Side-chain swaps in a minibinder against a DUF4406 protein

The target is a DUF4406 domain-containing protein, possibly just one domain of it, with this sequence: MNIYISGPIEGVDNYREKFERAKRIIEKGENKVINPAGLDLYGLTREQILNLDLVLLNLCDTIYMLKGWESSCGANREFGYALAKGMDIMFERDE

The binder has 89 residues and starts as: MKRVSKREILRELRELRRRIERLIERLKKAGEKFDIPDYLFSARLEEILEQIGDLVESMSEDEIEEYYDAFEEIERLVDIFIRKARRRR

Backbone model:
Amino acid sequence: MNIYISGPIEGVDNYREKFERAKRIIEKGENKVINPAGLDLYGLTREQILNLDLVLLNLCDTIYMLKGWESSCGANREFGYALAKGMDIMFERDE
Amino acid sequence: MKRVSKREILRELRELRRRIERLIERLKKAGEKFDIPDYLFSARLEEILEQIGDLVESMSEDEIEEYYDAFEEIERLVDIFIRKARRRR
Repeated sequence: MNIYISGPIEGVDNYREKFERAKRIIEKGENKVINPAGLDLYGLTREQILNLDLVLLNLCDTIYMLKGWESSCGANREFGYALAKGMDIMFERDE
Repeated sequence: MKRVSKREILRELRELRRRIERLIERLKKAGEKFDIPDYLFSARLEEILEQIGDLVESMSEDEIEEYYDAFEEIERLVDIFIRKARRRR
């Protein structure tokens, strides 16, 4: 599977750690992973950064939703895109 | 509609990564007067391009053509970043 990691970043002090942890778990299953966290390219507008995230998501067949995604506008946008494309959807578990 | 080969996409990705690597080296040589985020973003972008390369290697030629517009947009946005990062003081 080609998996895009989606989750809250704004207001989350350790978001990079949470995304990296998810990446390590997913990679155990011989999956390819796109981890977009920390991709805030200086000089691009907010809209261009969001569009880059959607382009990266479009390269994947599965979206992996981190806990707390329901309160994140960016994660909800990515979730809606994944639903519209008919992607497989996975949710982070407590384990 | 233009046909795009897997080999061409991988070549373009390698060239983008080389451009990022050269940018990183320039930032280091400039005595670190740039903001630390510029260096971190450049290194982060190189990692993303590597991840994209891994995906492309797993794709068929038909899949590559389906995602042609996505690859072009990625190249465009990366180019914008590189050009702006090179002009900053």

The target's site runs from a strand surface bearing Asn2, Lys32 and Ile34, along a loop from Asn35 to Leu44, to a helix presenting Leu52, Val55, Leu56 and Leu59. Its Arg16, Glu20 and Lys23 form a charged border. The binder lays its second and third helices across this site.

Nothing here is measured: the structures are computed, and every binding outcome is inferred from them. Each step alters the working design, meaning the best so far. Swapped residues are always the binder's, and the partners they touch are the target's.

The first step puts leucine in place of Ile48 and glutamate in place of Gln51 on helix 2, and tyrosine in place of Phe81 on helix 3. Ile48 rests on Leu39 and Leu56, Gln51 touches Ile34 and hydrogen-bonds to the Asn35 backbone, and Phe81 meets Leu41. The predicted outcome for binding is a large improvement, and all three swaps enter the working design. Those contacts survive, while Glu51 adds a salt bridge to Lys23 and Tyr81 also reaches Tyr42. Charge pairing and wider aromatic packing may both help, but the credit cannot be divided.

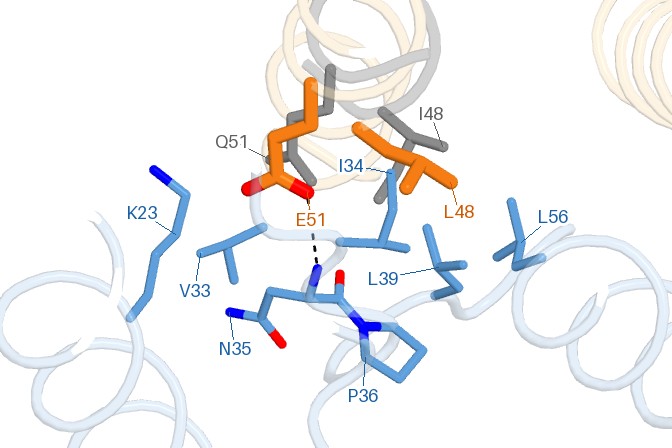
Glutamate for Gln51 and leucine for Ile48 near target Lys23, Ile34, Leu39 and Leu56, with old side chains gray, new ones orange and target residues blue. These views use one predicted model apiece and draw its polar contacts as dashes; the text follows the consensus of the predictions, so the two can differ.

Next come glutamine in place of Arg44, arginine in place of Leu77 and asparagine in place of Tyr81. Arg44, on helix 2, lies along the target loop, hydrogen-bonding to the backbone of Asn35 and Ala37. On helix 3, Leu77 touches Gln48 and Leu52, and Tyr81 touches Leu41 and Tyr42. The predicted advantage goes to the working design, by far. The variant cannot be placed confidently, plausibly because backbone bonds and nonpolar packing suffer together.

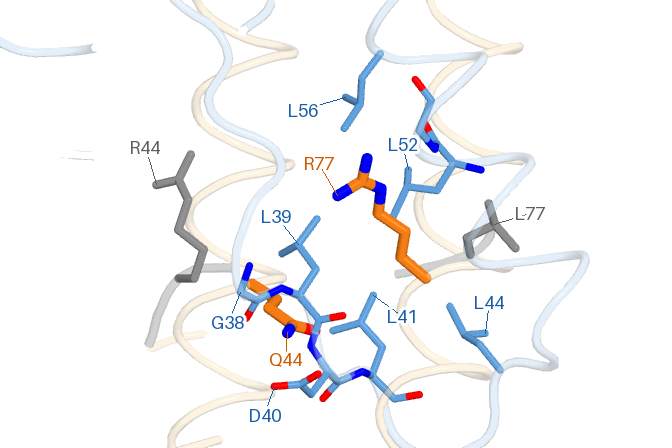
Glutamine for Arg44 and arginine for Leu77, overlaid on the earlier pose near target Leu39, Leu41 and Leu52.

The third step tries isoleucine in place of Tyr39, aspartate in place of Leu77 and leucine in place of Ile80. Tyr39 has no steady partner, Leu77 meets Gln48 and Leu52, and Ile80 meets Leu44. Predicted binding gets much worse, with no reliable pose. I suspect the cost of setting a carboxylate against the target's Leu52.

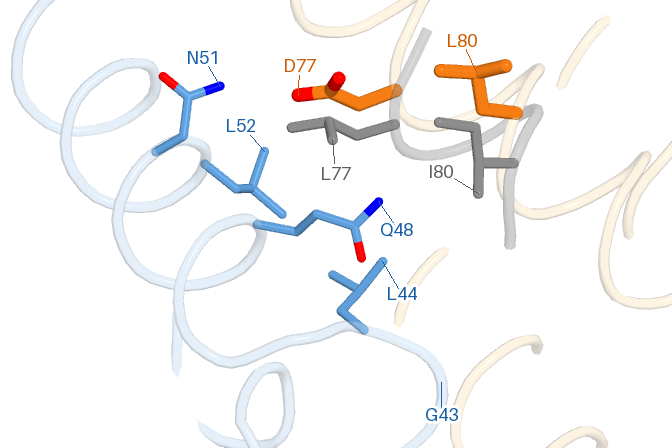
Aspartate for Leu77 and leucine for Ile80, with target Leu44, Gln48 and Leu52.

On helix 2, arginine goes in place of Phe41 and valine in place of Leu55. Phe41, which initially lay against Asp40, Leu41 and Tyr42, has no steady contact in the current model; Leu55 spans Asn2, Lys32, Ile34 and Leu59. The computed outcome is a steep decline. Arg41 touches Leu41, Val55 keeps only Asn2 and Ile34, and the binder's Arg44 loses packing against Ala37 and Leu39. Valine may be too short for this patch.

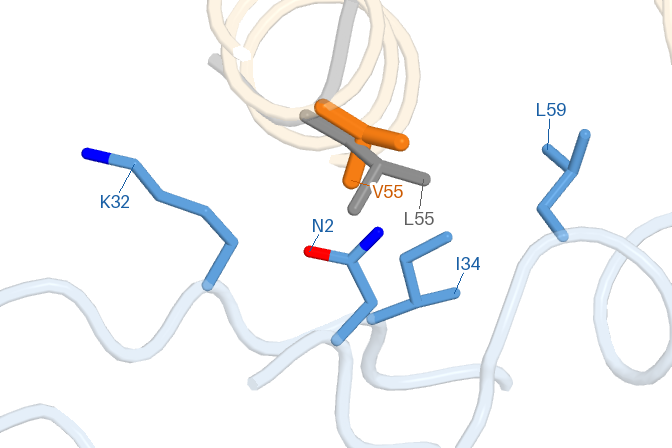
Valine for Leu55, with target Asn2, Lys32, Ile34 and Leu59.

Valine in place of Leu55, on that same patch, is then paired with glutamine in place of Leu23, a helix 1 residue without steady target contact. The working design holds a wide predicted advantage. Val55 again gives up Lys32 and Leu59, and the binder's Glu51 slips off Ile34. Gln23 finds no partner, though it might disturb the binder's own fold.

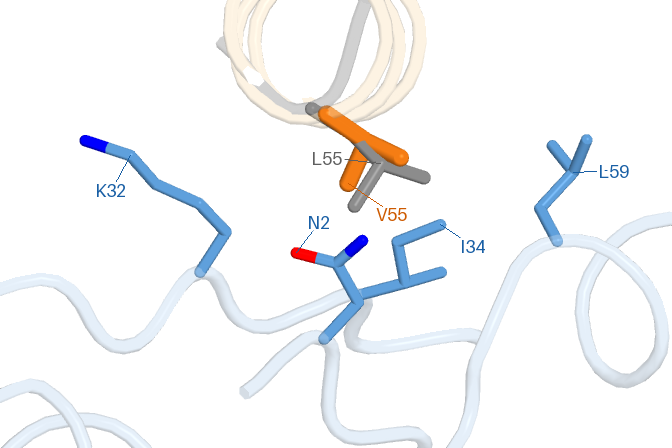
Valine for Leu55 beside target Asn2, Lys32, Ile34 and Leu59.

The sixth step brings histidine in place of Arg44, leucine in place of Phe71 and valine in place of Glu73. Arg44 holds the loop backbone; on helix 3, Phe71 touches Leu59, while Glu73 hydrogen-bonds to Asn51 and leans on Val55. Modelled binding gets far worse, and no dependable pose emerges. Histidine probably cannot match arginine's reach, and valine's side chain cannot hydrogen-bond.

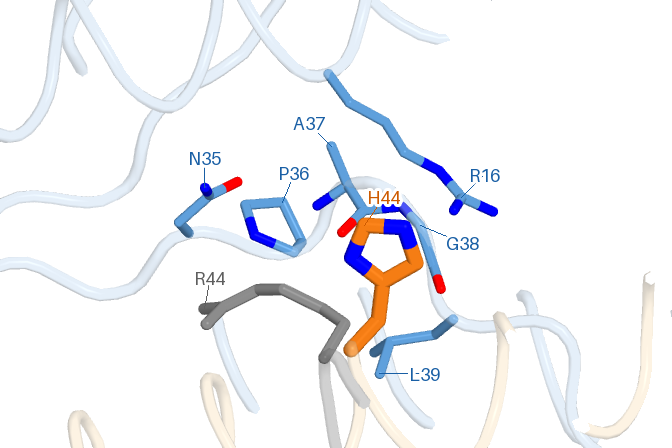
Histidine for Arg44, overlaid on the earlier pose near target Asn35, Ala37 and Leu39.

Now take histidine in place of Asp38, which has no steady partner, and lysine in place of Leu55, which covers Asn2, Lys32, Ile34 and Leu59. The predicted result is a large decline. The pose is uncertain, but a positive charge would likely sit badly among nonpolar groups and beside the target's Lys32.

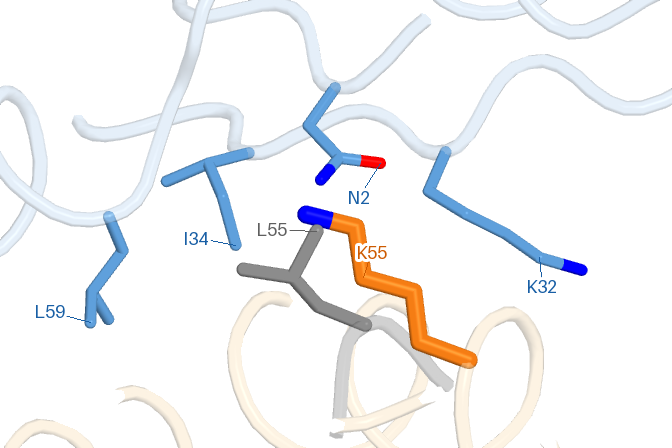
Lysine for Leu55, overlaid on the earlier pose near target Lys32, Ile34 and Leu59.

Isoleucine in place of Leu55, at the same strand patch, comes with asparagine in place of Met59, a loop residue that grazes the target's Leu59. The computed advantage lies heavily with the working design. The variant has no trustworthy placement. Isoleucine is as greasy as leucine, so branching may matter, although losing methionine could also be responsible.

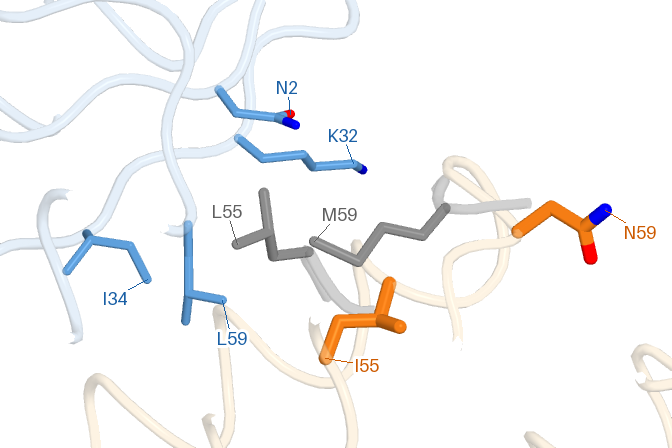
Isoleucine for Leu55 and asparagine for Met59, overlaid on the earlier pose near target Ile34 and Leu59.

The ninth step puts histidine in place of Tyr39, phenylalanine in place of Leu45 and isoleucine in place of Leu77. Tyr39 lacks a steady contact, Leu45 on helix 2 rests on Leu39 and Leu41, and Leu77 meets Gln48 and Leu52. Binding is predicted to get much worse. Phe45 keeps the old partners and His39 gains none, but Ile77 loses Gln48. The binder's Arg44 and Glu51 also stop packing against Leu39 and Lys23 respectively, suggesting that the new shapes shift how the helices sit.

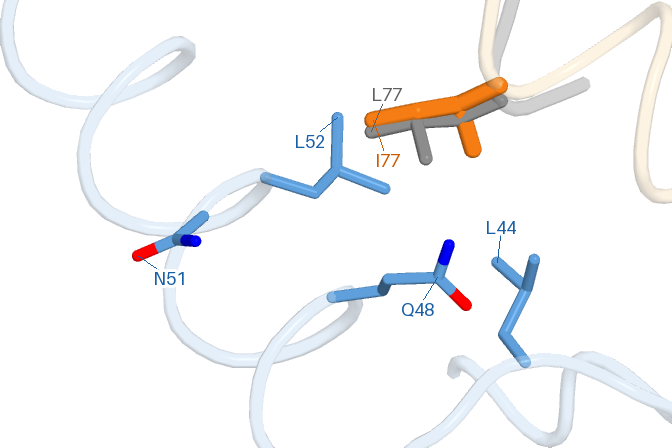
Isoleucine for Leu77, with target Leu44, Gln48 and Leu52.

Then come lysine in place of Glu51 and phenylalanine in place of Leu55. Glu51 pairs with Lys23 and bonds to the Asn35 backbone, and both old residues touch Ile34. The expected outcome for binding is a sharp decline. There is no confident structure to inspect, but turning a salt bridge into repulsion is a likely contributor.

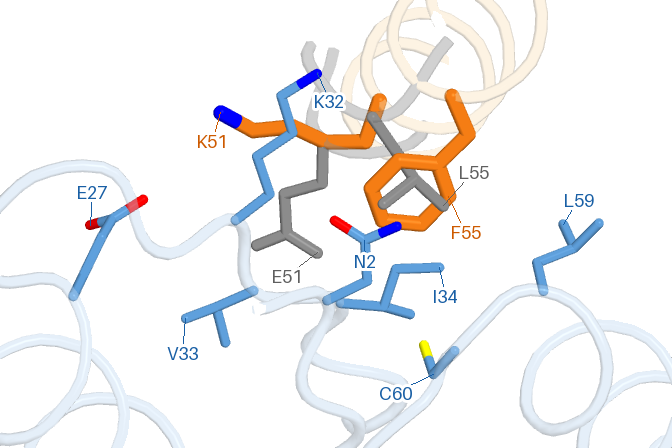
Phenylalanine for Leu55 and lysine for Glu51, with target Glu27, Lys32 and Ile34.

The eleventh step combines lysine in place of Leu55, tryptophan in place of Phe71 and leucine in place of Ile80. Leu55 and Phe71 share the target's Leu59, and Ile80 touches Leu44. The predicted advantage is strongly the working design's. The variant settles into no clear pose, perhaps because charge and extra bulk arrive around the same nonpolar spot.

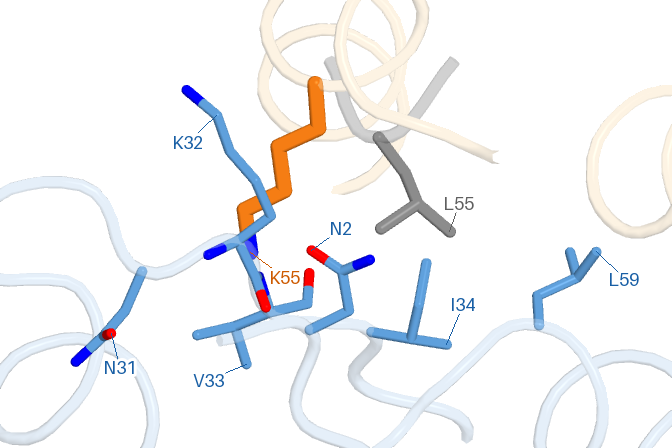
Lysine for Leu55, overlaid on the earlier pose near target Asn2, Lys32, Ile34 and Leu59.

At the binder's N-terminus, serine goes in place of Met1 and histidine in place of Lys2; neither old residue steadily touches the target. Predicted binding gets better, and both swaps join the working design. The new residues make no steady contact either, so the contacts do not explain the gain.

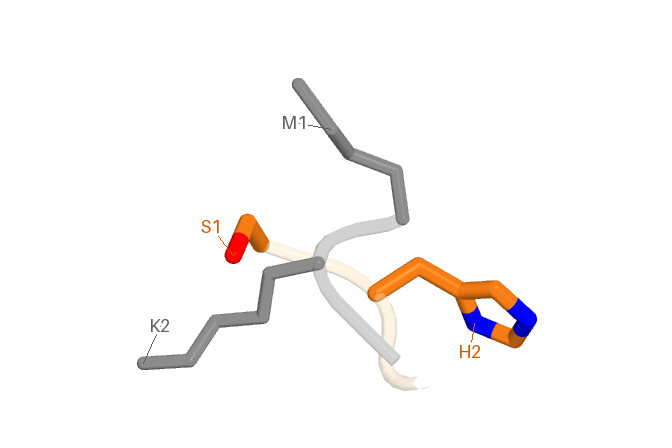
Serine for Met1 and histidine for Lys2, with the old binder overlaid on the new pose and no target residue near enough to draw.

The thirteenth step tries glutamine in place of Leu23, away from the interface, and alanine in place of Ile52, which sits on Leu56 from helix 2. The modelled outcome is a large decline, without a reliable pose. Alanine may leave a hollow over Leu56, and glutamine may loosen the binder's fold.

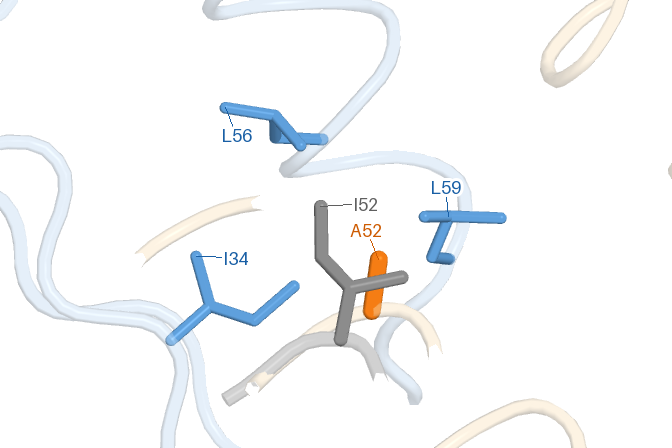
Alanine for Ile52, with target Ile34, Leu56 and Leu59.

Helix 2 next receives aspartate in place of Pro37, arginine in place of Phe41 and isoleucine in place of Leu48. Pro37 has no steady partner, Phe41 in this working design lies against Asp40, Leu41 and Tyr42, and Leu48 bridges Leu39 and Leu56. The working design has much the better predicted binding. The variant cannot be positioned with confidence; losing the aromatic ring against the loop is one possible cause.

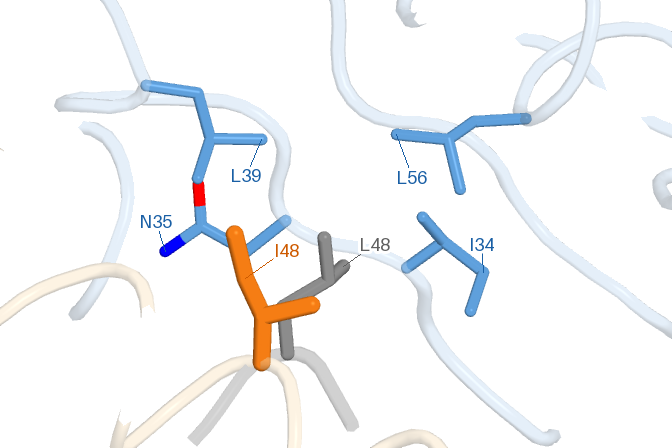
Isoleucine for Leu48, overlaid on the earlier pose near target Leu39 and Leu56.

Arginine in place of Phe41 and isoleucine in place of Leu48, facing those same partners, now accompany leucine in place of Arg22, which makes no steady contact from helix 1. Computed binding gets far worse. Both interface positions keep their partners, and Arg41 even hydrogen-bonds to the Asp40 backbone, but the binder's Arg44 loses packing against Ala37 and Leu39. A second arginine a turn away may unsettle it, as the same loss appears in the fourth step.

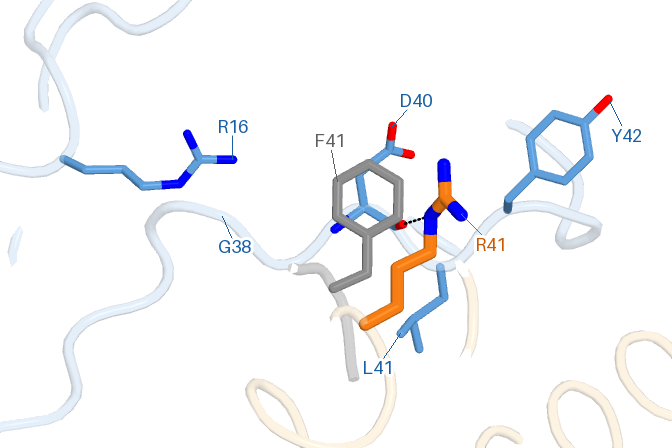
Arginine for Phe41, with target Arg16, Asp40, Leu41 and Tyr42.

The sixteenth step puts phenylalanine in place of Leu45, which touches Leu39 and Leu41, and valine in place of Leu55, now modelled against Asn2 and Lys32. The predicted outcome is a steep decline. Phe45 holds no steady contact, Val55 trades Lys32 for Ile34, and the binder's Arg44 packs less against the loop while its Glu73 loses the bond to Asn51. The ring may fit poorly where leucine sat.

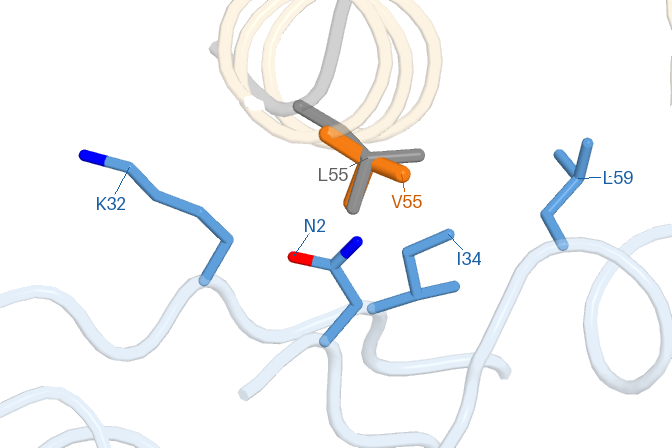
Valine for Leu55 among target Asn2, Lys32, Ile34 and Leu59.

The same two leucine swaps are then joined by threonine in place of Arg19, a helix 1 residue with no steady partner. The expected advantage stays with the working design, by a wide margin. Phe45 touches only Leu41, Val55 meets Asn2, Ile34 and Leu59, and Thr19 gains nothing. The binder's Glu73 again loses Asn51, which points toward the shared pair without separating its members.

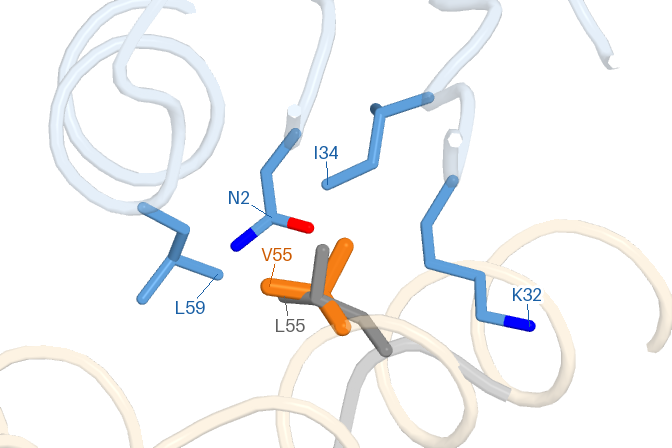
Valine for Leu55, shown with target Asn2, Lys32, Ile34 and Leu59.

The eighteenth step has glutamate in place of Asp35, valine in place of Phe41 and tyrosine in place of Leu48. Asp35, in a loop, brushes Tyr42; Phe41 covers Asp40 through Tyr42; Leu48 sits on Leu39 and Leu56. Predicted binding gets much worse, and the pose is unresolved. Tyrosine could crowd the middle of the interface while valine leaves the loop poorly covered.

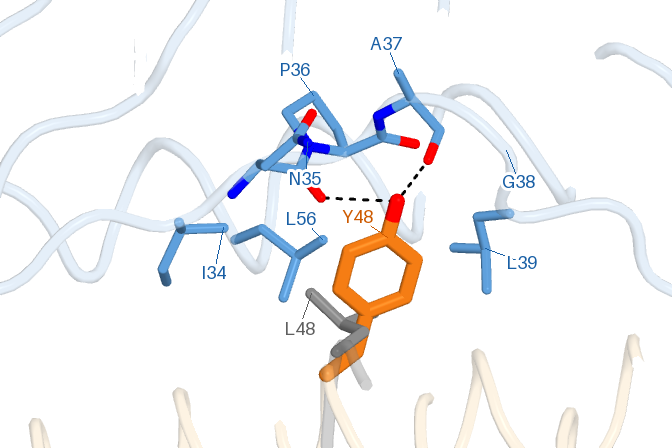
Tyrosine for Leu48, with target Ile34, Asn35, Leu39 and Leu56.

Another step sets phenylalanine in place of Leu55 and leucine in place of both Phe71 and Ile80. Leu55 touches Asn2 and Lys32, Phe71 touches Leu59, and Ile80 touches Leu44. The computed outcome is a large decline. Phe55 spreads farther, onto Val33, Ile34, Leu59 and Cys60, yet Leu71 has no steady partner and Leu80 only skims Gln48. The binder's Glu73 and Ile74 also lose Asn51 and Val55 respectively. More contact at one position apparently cannot repay a loosened helix 3.

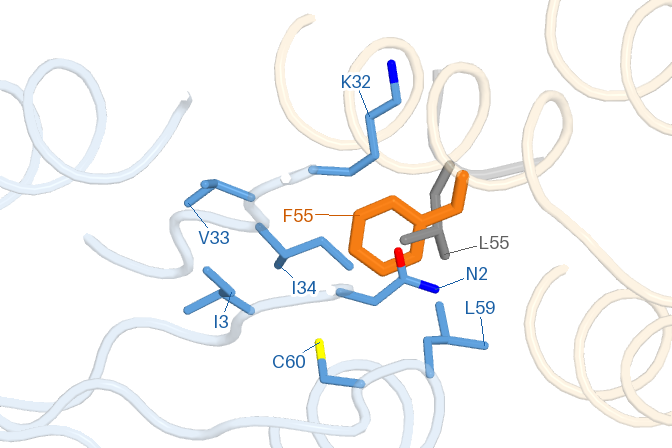
Phenylalanine for Leu55, with target Asn2, Lys32, Ile34, Leu59 and Cys60.

The best design overall comes from the twelfth step and carries Ser1, His2, Leu48, Glu51 and Tyr81. Its interface is confidently modelled, and it is predicted to bind far better than the start: SHRVSKREILRELRELRRRIERLIERLKKAGEKFDIPDYLFSARLEELLEEIGDLVESMSEDEIEEYYDAFEEIERLVDIYIRKARRRR

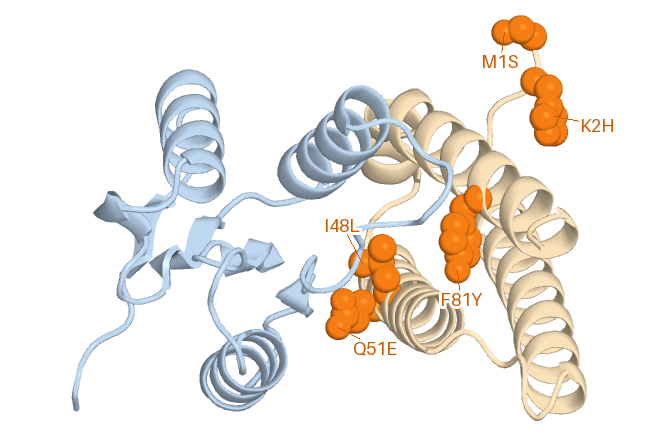
The whole final complex, with the target pale blue, the binder pale orange and side chains that differ from the start as orange spheres.

The predictions favor a closely fitted nonpolar face with polar contacts at its edges. On the binder's helix 2, that means aromatic Phe41 against the target loop, aliphatic Leu45, Leu48 and Ile52 over the target's Leu39, Leu41 and Leu56, and Leu55 at the strands. Arg44 supplies a long hydrogen-bond donor for the loop backbone, and Glu51 an acid for Lys23. On helix 3, they favor Phe71 on Leu59, aliphatic Ile74, Leu77 and Ile80 along the neighboring surface, Glu73 bonding to Asn51, and Tyr81 against Leu41 and Tyr42.

They disfavor designs with charge at binder position 77, a positive residue at 41, 51 or 55, shorter side chains at 44 or 52, or rings at 45 or 48. Even conservative replacements of Leu55 appear only in variants predicted to bind much worse. Since every step changes several residues, these preferences rest on combinations, and no single swap is shown to be decisive.